# Questions at an Interface: A Nanobody Against an Imm5 Domain Protein

Our target is an Imm5 domain-containing immunity protein from Actinomycetes, and the sequence shown may be one domain of it. Our binder is a nanobody, numbered sequentially along its chain.

Target: MDNKNATADAIKIGRIEVASDARGILTLKRRTQIWETMLNSWGRSKFYYQLMYLQINSVHHVHTIWDRTFPEDPGVLKMLELAQLVMEEKVDSEWAINSAFKFTQKLDTTIPQNMTYSPALFVADAAAGTVVLAAHRDMTDIVTDPIDDDDELAPEGFYPSYQCASAAAGGMNWMPVDQVNVEARRAFWMWYLDEAIPASLRN

Starting binder: QVQLVESGGGLVQPRGSLRLSCAASGFTYNIFMVSWYRQAPGKEREMVSTISIISGNTNYSDSVKGRFTISRDNAKNTVYLHMNSLKPEDTAVYYCNAQTLRSNPWGQGTQVTVSS

Predicted structure:
Amino acid sequence: MDNKNATADAIKIGRIEVASDARGILTLKRRTQIWETMLNSWGRSKFYYQLMYLQINSVHHVHTIWDRTFPEDPGVLKMLELAQLVMEEKVDSEWAINSAFKFTQKLDTTIPQNMTYSPALFVADAAAGTVVLAAHRDMTDIVTDPIDDDDELAPEGFYPSYQCASAAAGGMNWMPVDQVNVEARRAFWMWYLDEAIPASLRN
Amino acid sequence: QVQLVESGGGLVQPRGSLRLSCAASGFTYNIFMVSWYRQAPGKEREMVSTISIISGNTNYSDSVKGRFTISRDNAKNTVYLHMNSLKPEDTAVYYCNAQTLRSNPWGQGTQVTVSS
Repeated sequence: MDNKNATADAIKIGRIEVASDARGILTLKRRTQIWETMLNSWGRSKFYYQLMYLQINSVHHVHTIWDRTFPEDPGVLKMLELAQLVMEEKVDSEWAINSAFKFTQKLDTTIPQNMTYSPALFVADAAAGTVVLAAHRDMTDIVTDPIDDDDELAPEGFYPSYQCASAAAGGMNWMPVDQVNVEARRAFWMWYLDEAIPASLRN
Repeated sequence: QVQLVESGGGLVQPRGSLRLSCAASGFTYNIFMVSWYRQAPGKEREMVSTISIISGNTNYSDSVKGRFTISRDNAKNTVYLHMNSLKPEDTAVYYCNAQTLRSNPWGQGTQVTVSS
């Protein structure tokens, strides 16, 4: 059954929740419900590309946070290009994962230890994460998990879009509201709902 | 955090068989390789077998080639080590290890004892 209205309705609910949330959060539960409508309406094959474009475009949306911090390192944009090549099956997935792994190993020597939750690190981790996600071509079990809150995931399991929202906010969801930019987080998720998801559906 | 729980160890006769399981919890799509290691008393921990979660490609140490088989069930977030033709030299604590971009968590281990 193809019900494109289900995704539009889920987006409207997400907008209401993000607008009213004191911390500017779009929950993993709500994102997963939107993803479920996309899987059900468009099928497994198209859902893979929709979800991957959603994650990649989230990183594109905030990539200047990395570029401004490390203007001589094109690593974030290079990782996004690599993820695209994996999606298109134009490179060996194992080689691509090894390249992402080398990039993240370099982060340990590039980013000071006292900046573990740096916005630039969130963007870099999100970019490298898109490569690994692209290699996991069966995405259907992503919507069957009952995890409702990003904070329940281990850091290595964060979705790229959550890391990007956290980069925009200057901190993760568990940070006190007076230590992050709540309105930047809210704006990121409004863009996600209003522009990123619809664009992913048209590809 | 990703947590790994090994099971299936025990006491077995020489030439016997065991199947070890490594179940991941808190698992997300960021794990791309899982390995089995073992450590016998008085020896260094050594790699036994590895499997790519992405491609299914496997690798084995020379000491276990032809006797052990690593496999995966991605739907259950579980990796198996099928151990056949067991020898007293295989007696060790067996550990699974996962590889992500930023971490490589270990399980607590399961004891395998092959009686002489």

Every structure and every shift in binding discussed here comes from computation; nothing has been measured at the bench.

How does the starting design sit? In the model, all three binder loops face a surface built from target helices and the loops joining them. In CDR1, Y29 lies against the target's H136, M139, D141 and I142, while N30 meets E156 and G157. In CDR2, I54 rests on I97, A135 and H136, and S52 and S55 hydrogen-bond to E94. In CDR3, L101 sits among A100, F101, T104, A128 and V132, and R102 forms salt bridges with D108 and D125. This is our first running best, and each edit is judged against the running best of its moment.

## Trial 1: Y to L at position 29, L to D at position 101

Predict the consequence of these two edits, made together, for target engagement.

Prediction: probably much weaker engagement. The running best stays. Y29 had stacked against H136 and its neighbors, its side chain hydrogen-bonding to the backbone of I142; L101 had filled a largely greasy patch around F101 and V132. Neither replacement settles into a confident position. Aspartate's charge probably suits that patch poorly, but the trial cannot divide the blame.

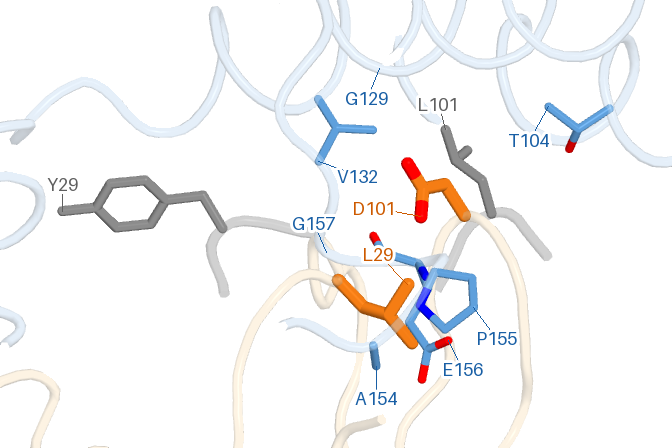
Y to L at position 29 and L to D at position 101 laid onto the earlier design's pose, old side chains gray, new ones orange, and target residues including V132, T104 and E156 blue. Dashes in these pictures mark polar contacts in a single prediction; only those that persist from model to model count as bonds in the text.

## Trial 2: S to G at position 103

True or false: changing S to G at position 103, in CDR3, strengthens binding to the target.

Prediction: false; binding gets weaker. The running best is unchanged. S103 was only just within reach of the target's E156, and G103 has no reliable placement. With so little contact to lose, the interface hardly explains the drop.

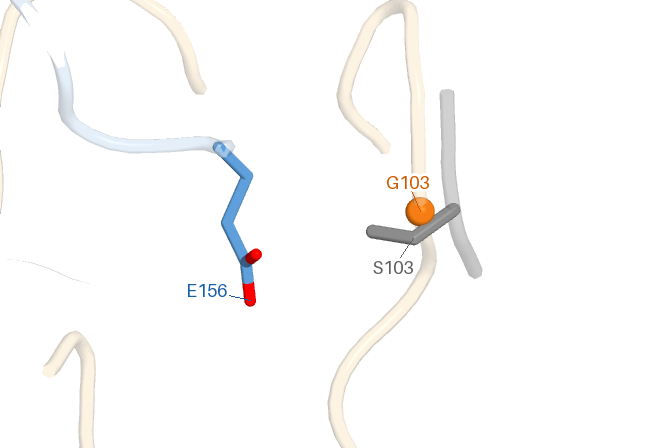
S to G at position 103, with the target's E156.

## Trial 3: S to R at position 103

Describe the binding consequence of the S to R variant at position 103.

Prediction: none. The design ranks about level, so the edit is not carried forward. Yet the contacts do change: R103 now lies against the target's E156 and forms a salt bridge with it, as opposite charges readily do. Nearby, Y29 shifts, losing I142 and reaching G157, F158 and Y159. A new salt bridge, then, need not bring a predicted gain.

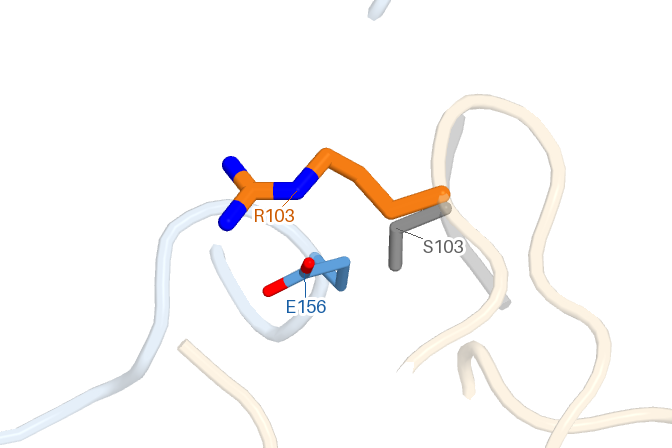
S to R at position 103, with the target's E156.

## Trial 4: Y to F at position 29, L to T at position 101

With respect to the target, would you kindly let me know whether this double variant is predicted to improve on the running best?

Prediction: no, a long step backward. The running best stands. Phenylalanine keeps the ring of Y29 but lacks the hydroxyl, so it cannot replace the side-chain hydrogen bond to I142's backbone. Threonine is smaller and more polar than the leucine it replaces beside A100, F101 and V132. Either loss could contribute; neither new residue is confidently placed.

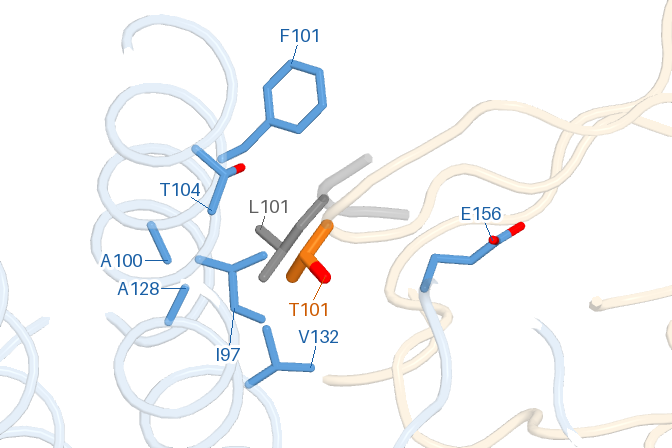
L to T at position 101, with target residues including F101, T104, A128 and V132.

## Trial 5: N to M at position 30

Predict the consequence of changing N to M at position 30, in CDR1, for target engagement.

Prediction: probably no change in engagement. The running best remains as it was. N30's side chain had hydrogen-bonded to the backbone of the target's E156. M30 gives that up but keeps touching E156 and G157, and adds G129 and V132. Perhaps the new greasy contact roughly pays for the lost polar one.

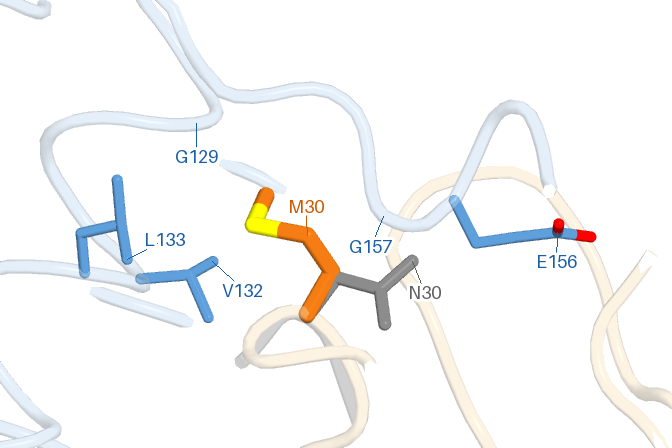
N to M at position 30, with target residues including G129, V132, E156 and G157.

## Trial 6: I to L at position 31, Q to L at position 99

True or false: these paired edits strengthen binding to the target.

Prediction: false; binding gets weaker. They are not kept. I31 had touched the target through its backbone, hydrogen-bonding to H136, while Q99 lay against F101. Neither leucine has a dependable pose. The contacts do not show why two such greasy side chains should cost binding, or which edit matters more.

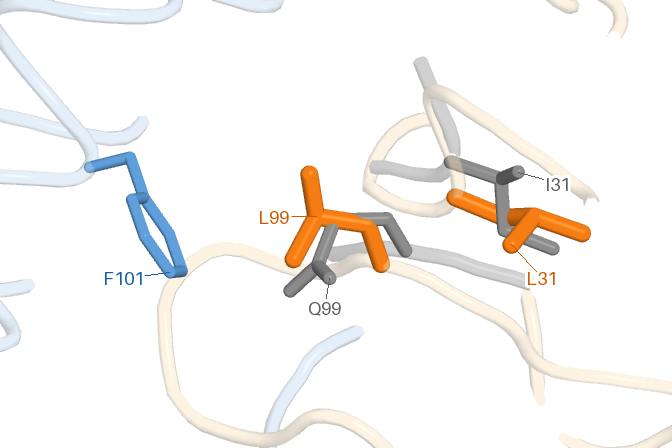
Q to L at position 99 and I to L at position 31, with the target's F101.

## Trial 7: S to N at position 55, Q to Y at position 99

Describe the binding consequence of this double variant.

Prediction: decline, and a large one. The running best holds. S55, in CDR2, had hydrogen-bonded to the target's E94, and Q99 had rested on F101. Asparagine and tyrosine are both bulkier than what they replace, so crowding is possible, but no confident placement of either confirms it.

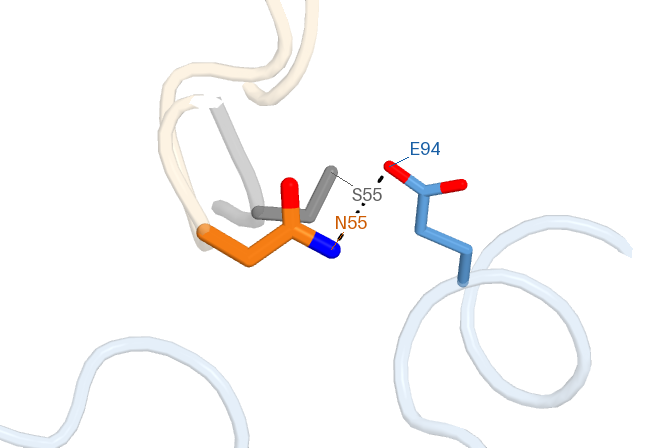
S to N at position 55, with the target's E94.

## Trial 8: N to M at position 30, S to R at position 103

Each of these edits has been tried alone. With respect to the target, would you kindly let me know whether the pair is predicted to be an improvement on the running best?

Prediction: yes, an improvement. Both edits are carried forward. M30 and R103 each lie against the target's E156, and R103 adds its salt bridge. F27 also reaches E156, and Y29 reaches Y159, though R102 lets go of T104. Since each edit alone ranked about level, the gain belongs to the combination, perhaps because the two share E156.

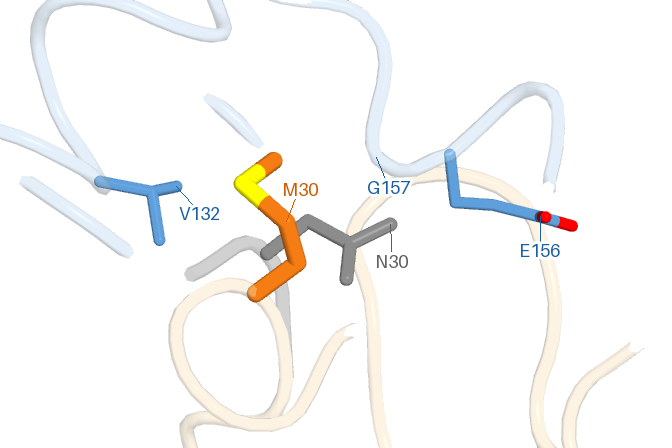
N to M at position 30, with the target's V132, E156 and G157.

## Trial 9: S to R at position 55, R to G at position 103

Predict the consequence of these two edits for target engagement.

Prediction: probably much weaker engagement. The running best keeps S55 and R103. Glycine has no side chain with which to hold the salt bridge to the target's E156. Arginine at 55 could in principle attract E94, but it finds no confident position there, and the separate costs stay unknown.

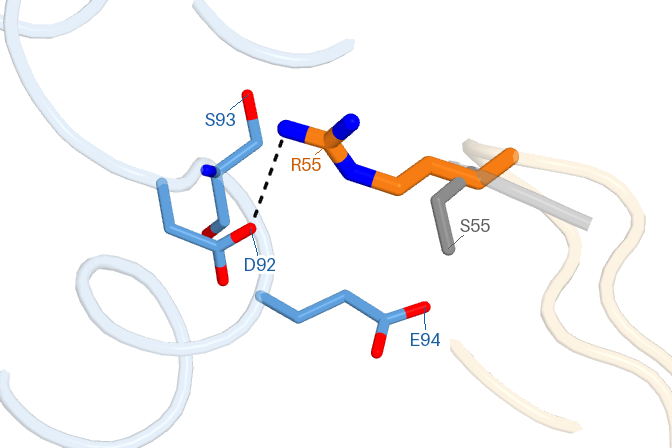
S to R at position 55, with the target's D92, S93 and E94.

## Trial 10: M to N at position 30, I to S at position 54

True or false: restoring N at position 30 while changing I to S at position 54 strengthens binding to the target.

Prediction: false; binding gets far weaker. Neither edit is kept. I54 had covered the target's I97, A135 and H136, and serine is probably too small and polar to do the same. M30 had touched E156. Both new residues lack a trustworthy pose, and the loss remains a joint one.

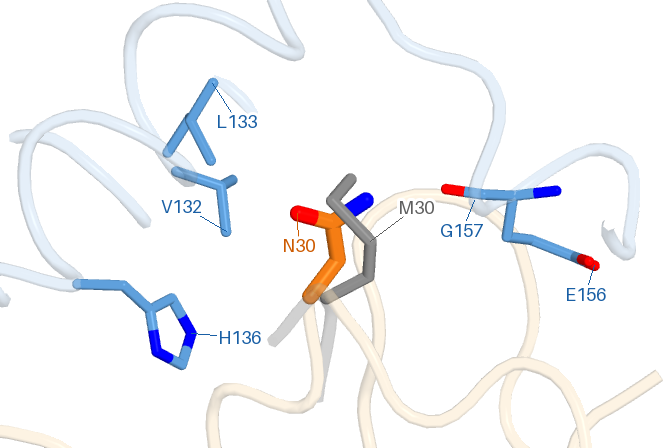
M to N at position 30 laid onto the earlier design's pose, with target residues including V132, H136 and E156.

## Trial 11: S to A at position 55

Describe the binding consequence of the S to A variant at position 55.

Prediction: decline, again a large one. The running best is unaltered. This edit stands alone, so the drop is its own. S55 had hydrogen-bonded to the target's E94; alanine has no hydroxyl to do so, which may account for part of the loss in this version of the design.

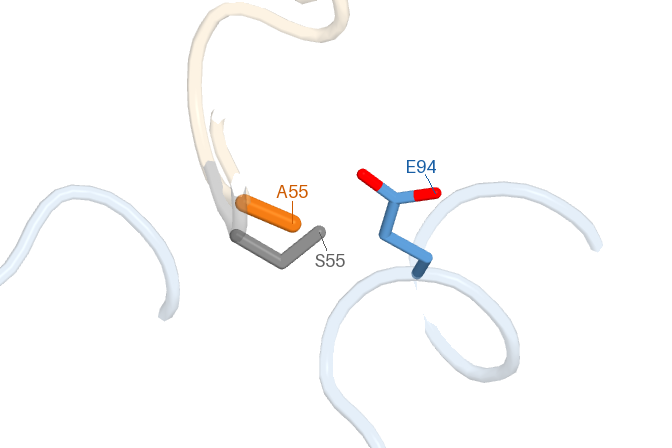
S to A at position 55, with the target's E94.

## Trial 12: L to P at position 101, R to F at position 103

With respect to the target, would you kindly let me know whether this pair is predicted to improve on the running best?

Prediction: no, a large step backward. The running best keeps L101 and R103. L101's backbone had hydrogen-bonded to the target's T104, and proline has no backbone N–H to offer. Phenylalanine, being uncharged, cannot form R103's salt bridge with E156. Which loss weighs more is unresolved.

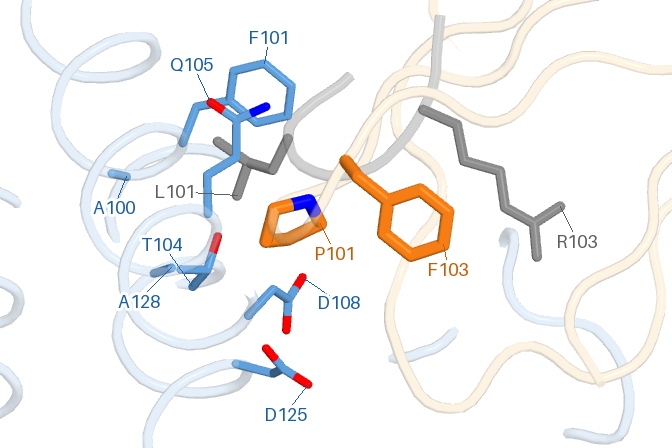
L to P at position 101 and R to F at position 103, with target residues including F101, T104, D108 and D125.

## Trial 13: I to Y at position 54, R to K at position 102

Predict the consequence of these two edits for target engagement.

Prediction: probably stronger engagement. Both edits join the running best. Y54 still lies on the target's A135 and H136 and adds a hydrogen bond to H136. K102 keeps the salt bridges to D108 and D125, as its positive charge allows. N57 gains a hydrogen bond to E94, while the backbones of Y29 and I31 lose theirs to H136. The pair shares the credit.

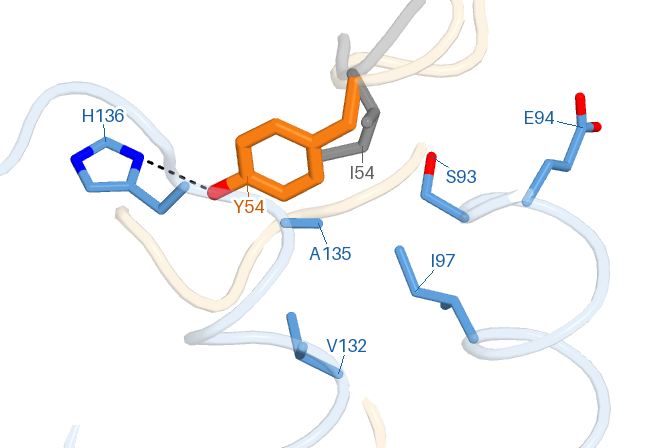
I to Y at position 54, with target residues including E94, I97, A135 and H136.

## Trial 14: G to I at position 26

True or false: changing G to I at position 26, at the edge of CDR1, strengthens binding to the target.

Prediction: true, binding improves. I26 is carried forward. G26 had made no steady contact; I26 comes just within reach of the target's I147, E152 and L153, and F27 now meets H136. The added greasy surface may help, though such light contact is a thin explanation.

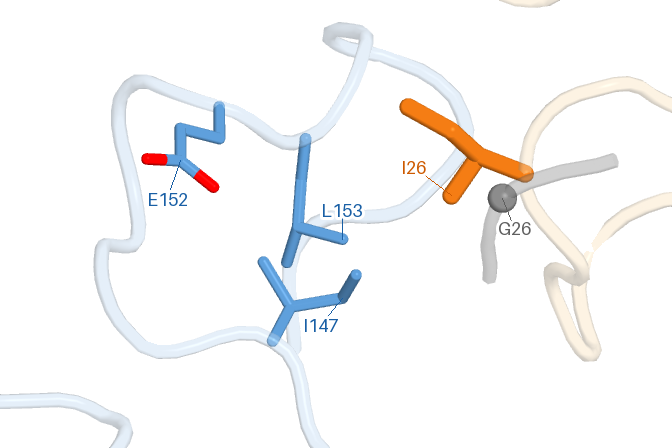
G to I at position 26, with the target's I147, E152 and L153.

## Trial 15: I to K at position 26, Y to R at position 54

Describe the binding consequence of this double variant.

Prediction: decline, and a steep one. I26 and Y54 remain in the running best. Y54 had rested on the target's I97, A135 and H136 and hydrogen-bonded to H136. Arginine brings charge in place of an aromatic ring, probably a poor trade on this patch. Lysine at 26 may add to the cost; neither is confidently placed.

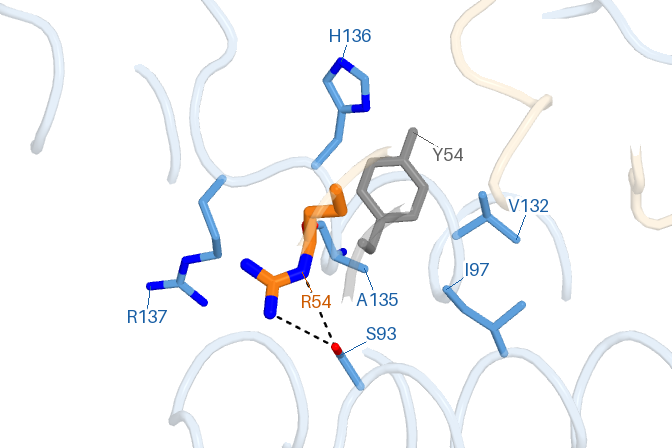
Y to R at position 54, with target residues including I97, A135, H136 and R137.

## Trial 16: Y to W at position 29, Y to L at position 54

With respect to the target, would you kindly let me know whether this pair is predicted to improve on the running best?

Prediction: no, a long step backward. Both tyrosines stay. W29 touches more of the target, adding G129 and P160, and L54 keeps I97, A135 and H136. What disappears is polar: Y29's side-chain hydrogen bond to F158's backbone and Y54's to H136. Those losses may outweigh the extra surface. F32 and Q99 also come away from F101.

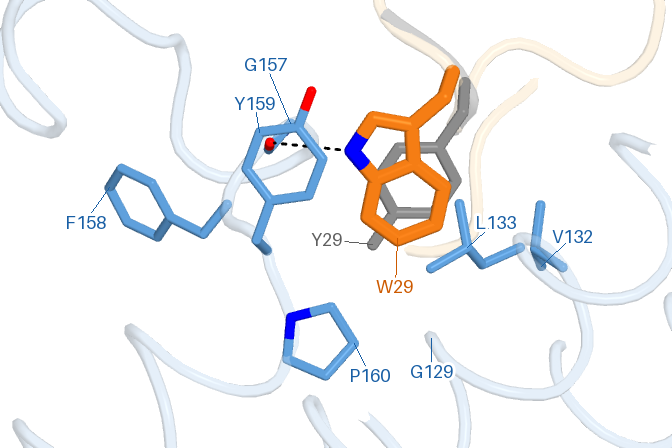
Y to W at position 29, with target residues including V132, L133, F158 and P160.

## Trial 17: T to N at position 100

Predict the consequence of changing T to N at position 100, in CDR3, for target engagement.

Prediction: probably much weaker engagement. The running best keeps T100, which lies against the target's E156. N100 has no confident pose. Only one residue changes, so the drop is its own, but one modest contact does not explain its size.

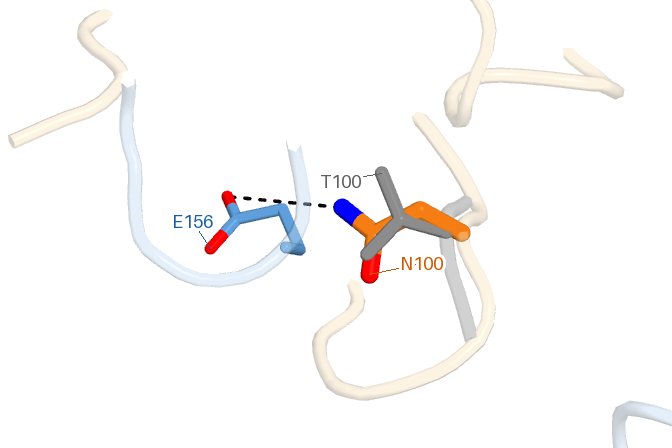
T to N at position 100, with the target's E156.

## Trial 18: S to G at position 55

True or false: changing S to G at position 55 strengthens binding to the target.

Prediction: true, binding improves. G55 enters the running best. It makes no steady contact, and S55's hydrogen bond to the target's E94 is gone, as it would have been with alanine. The setting differs, though: N57 now hydrogen-bonds to E94, which may make the serine less necessary. Glycine and alanine were never compared in the same setting.

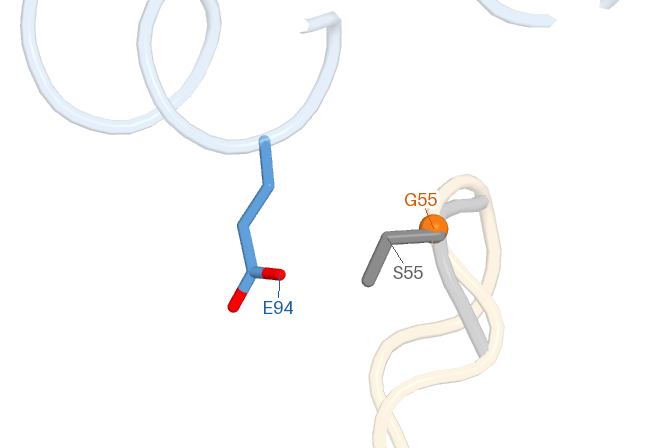
S to G at position 55, with the target's E94.

## The design that remains

The last running best is the overall best, predicted to be far better than the start. It carries I26, M30, Y54, G55, K102 and R103.

QVQLVESGGGLVQPRGSLRLSCAASIFTYMIFMVSWYRQAPGKEREMVSTISIYGGNTNYSDSVKGRFTISRDNAKNTVYLHMNSLKPEDTAVYYCNAQTLKRNPWGQGTQVTVSS

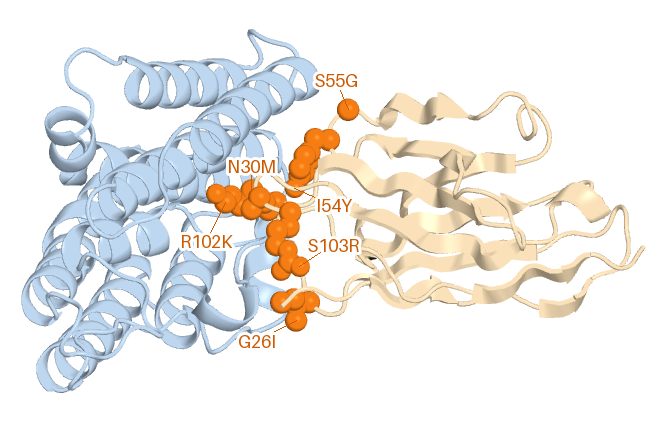
The whole final complex, target pale blue and binder pale orange, with the side chains that differ from the start shown as orange spheres.

## What this target wants from a binder

The predictions favor a greasy anchor at 101, where leucine sits among the target's A100, F101, A128 and V132. Aspartate, threonine and proline all fell there, though always beside another edit. At 102 they favor positive charge facing D108 and D125; both arginine and lysine supply it.

Around E156, they favor M30 and R103 together, since neither helped alone. They also favor keeping T100. Glycine at 103 is best avoided.

Tyrosine suits 29 and 54, offering both a ring and a hydrogen-bonding group. Leucine, phenylalanine and tryptophan fell at 29, and serine, arginine and leucine at 54, but each in a pair, so these cautions are provisional. The same doubt covers leucine and tyrosine at 99, where glutamine remains, and lysine at 26, where isoleucine is favored over glycine.

Position 55 teaches the most caution. Alanine fell sharply in one setting and glycine rose in another, so the advice is to retest a position once its neighbors have changed.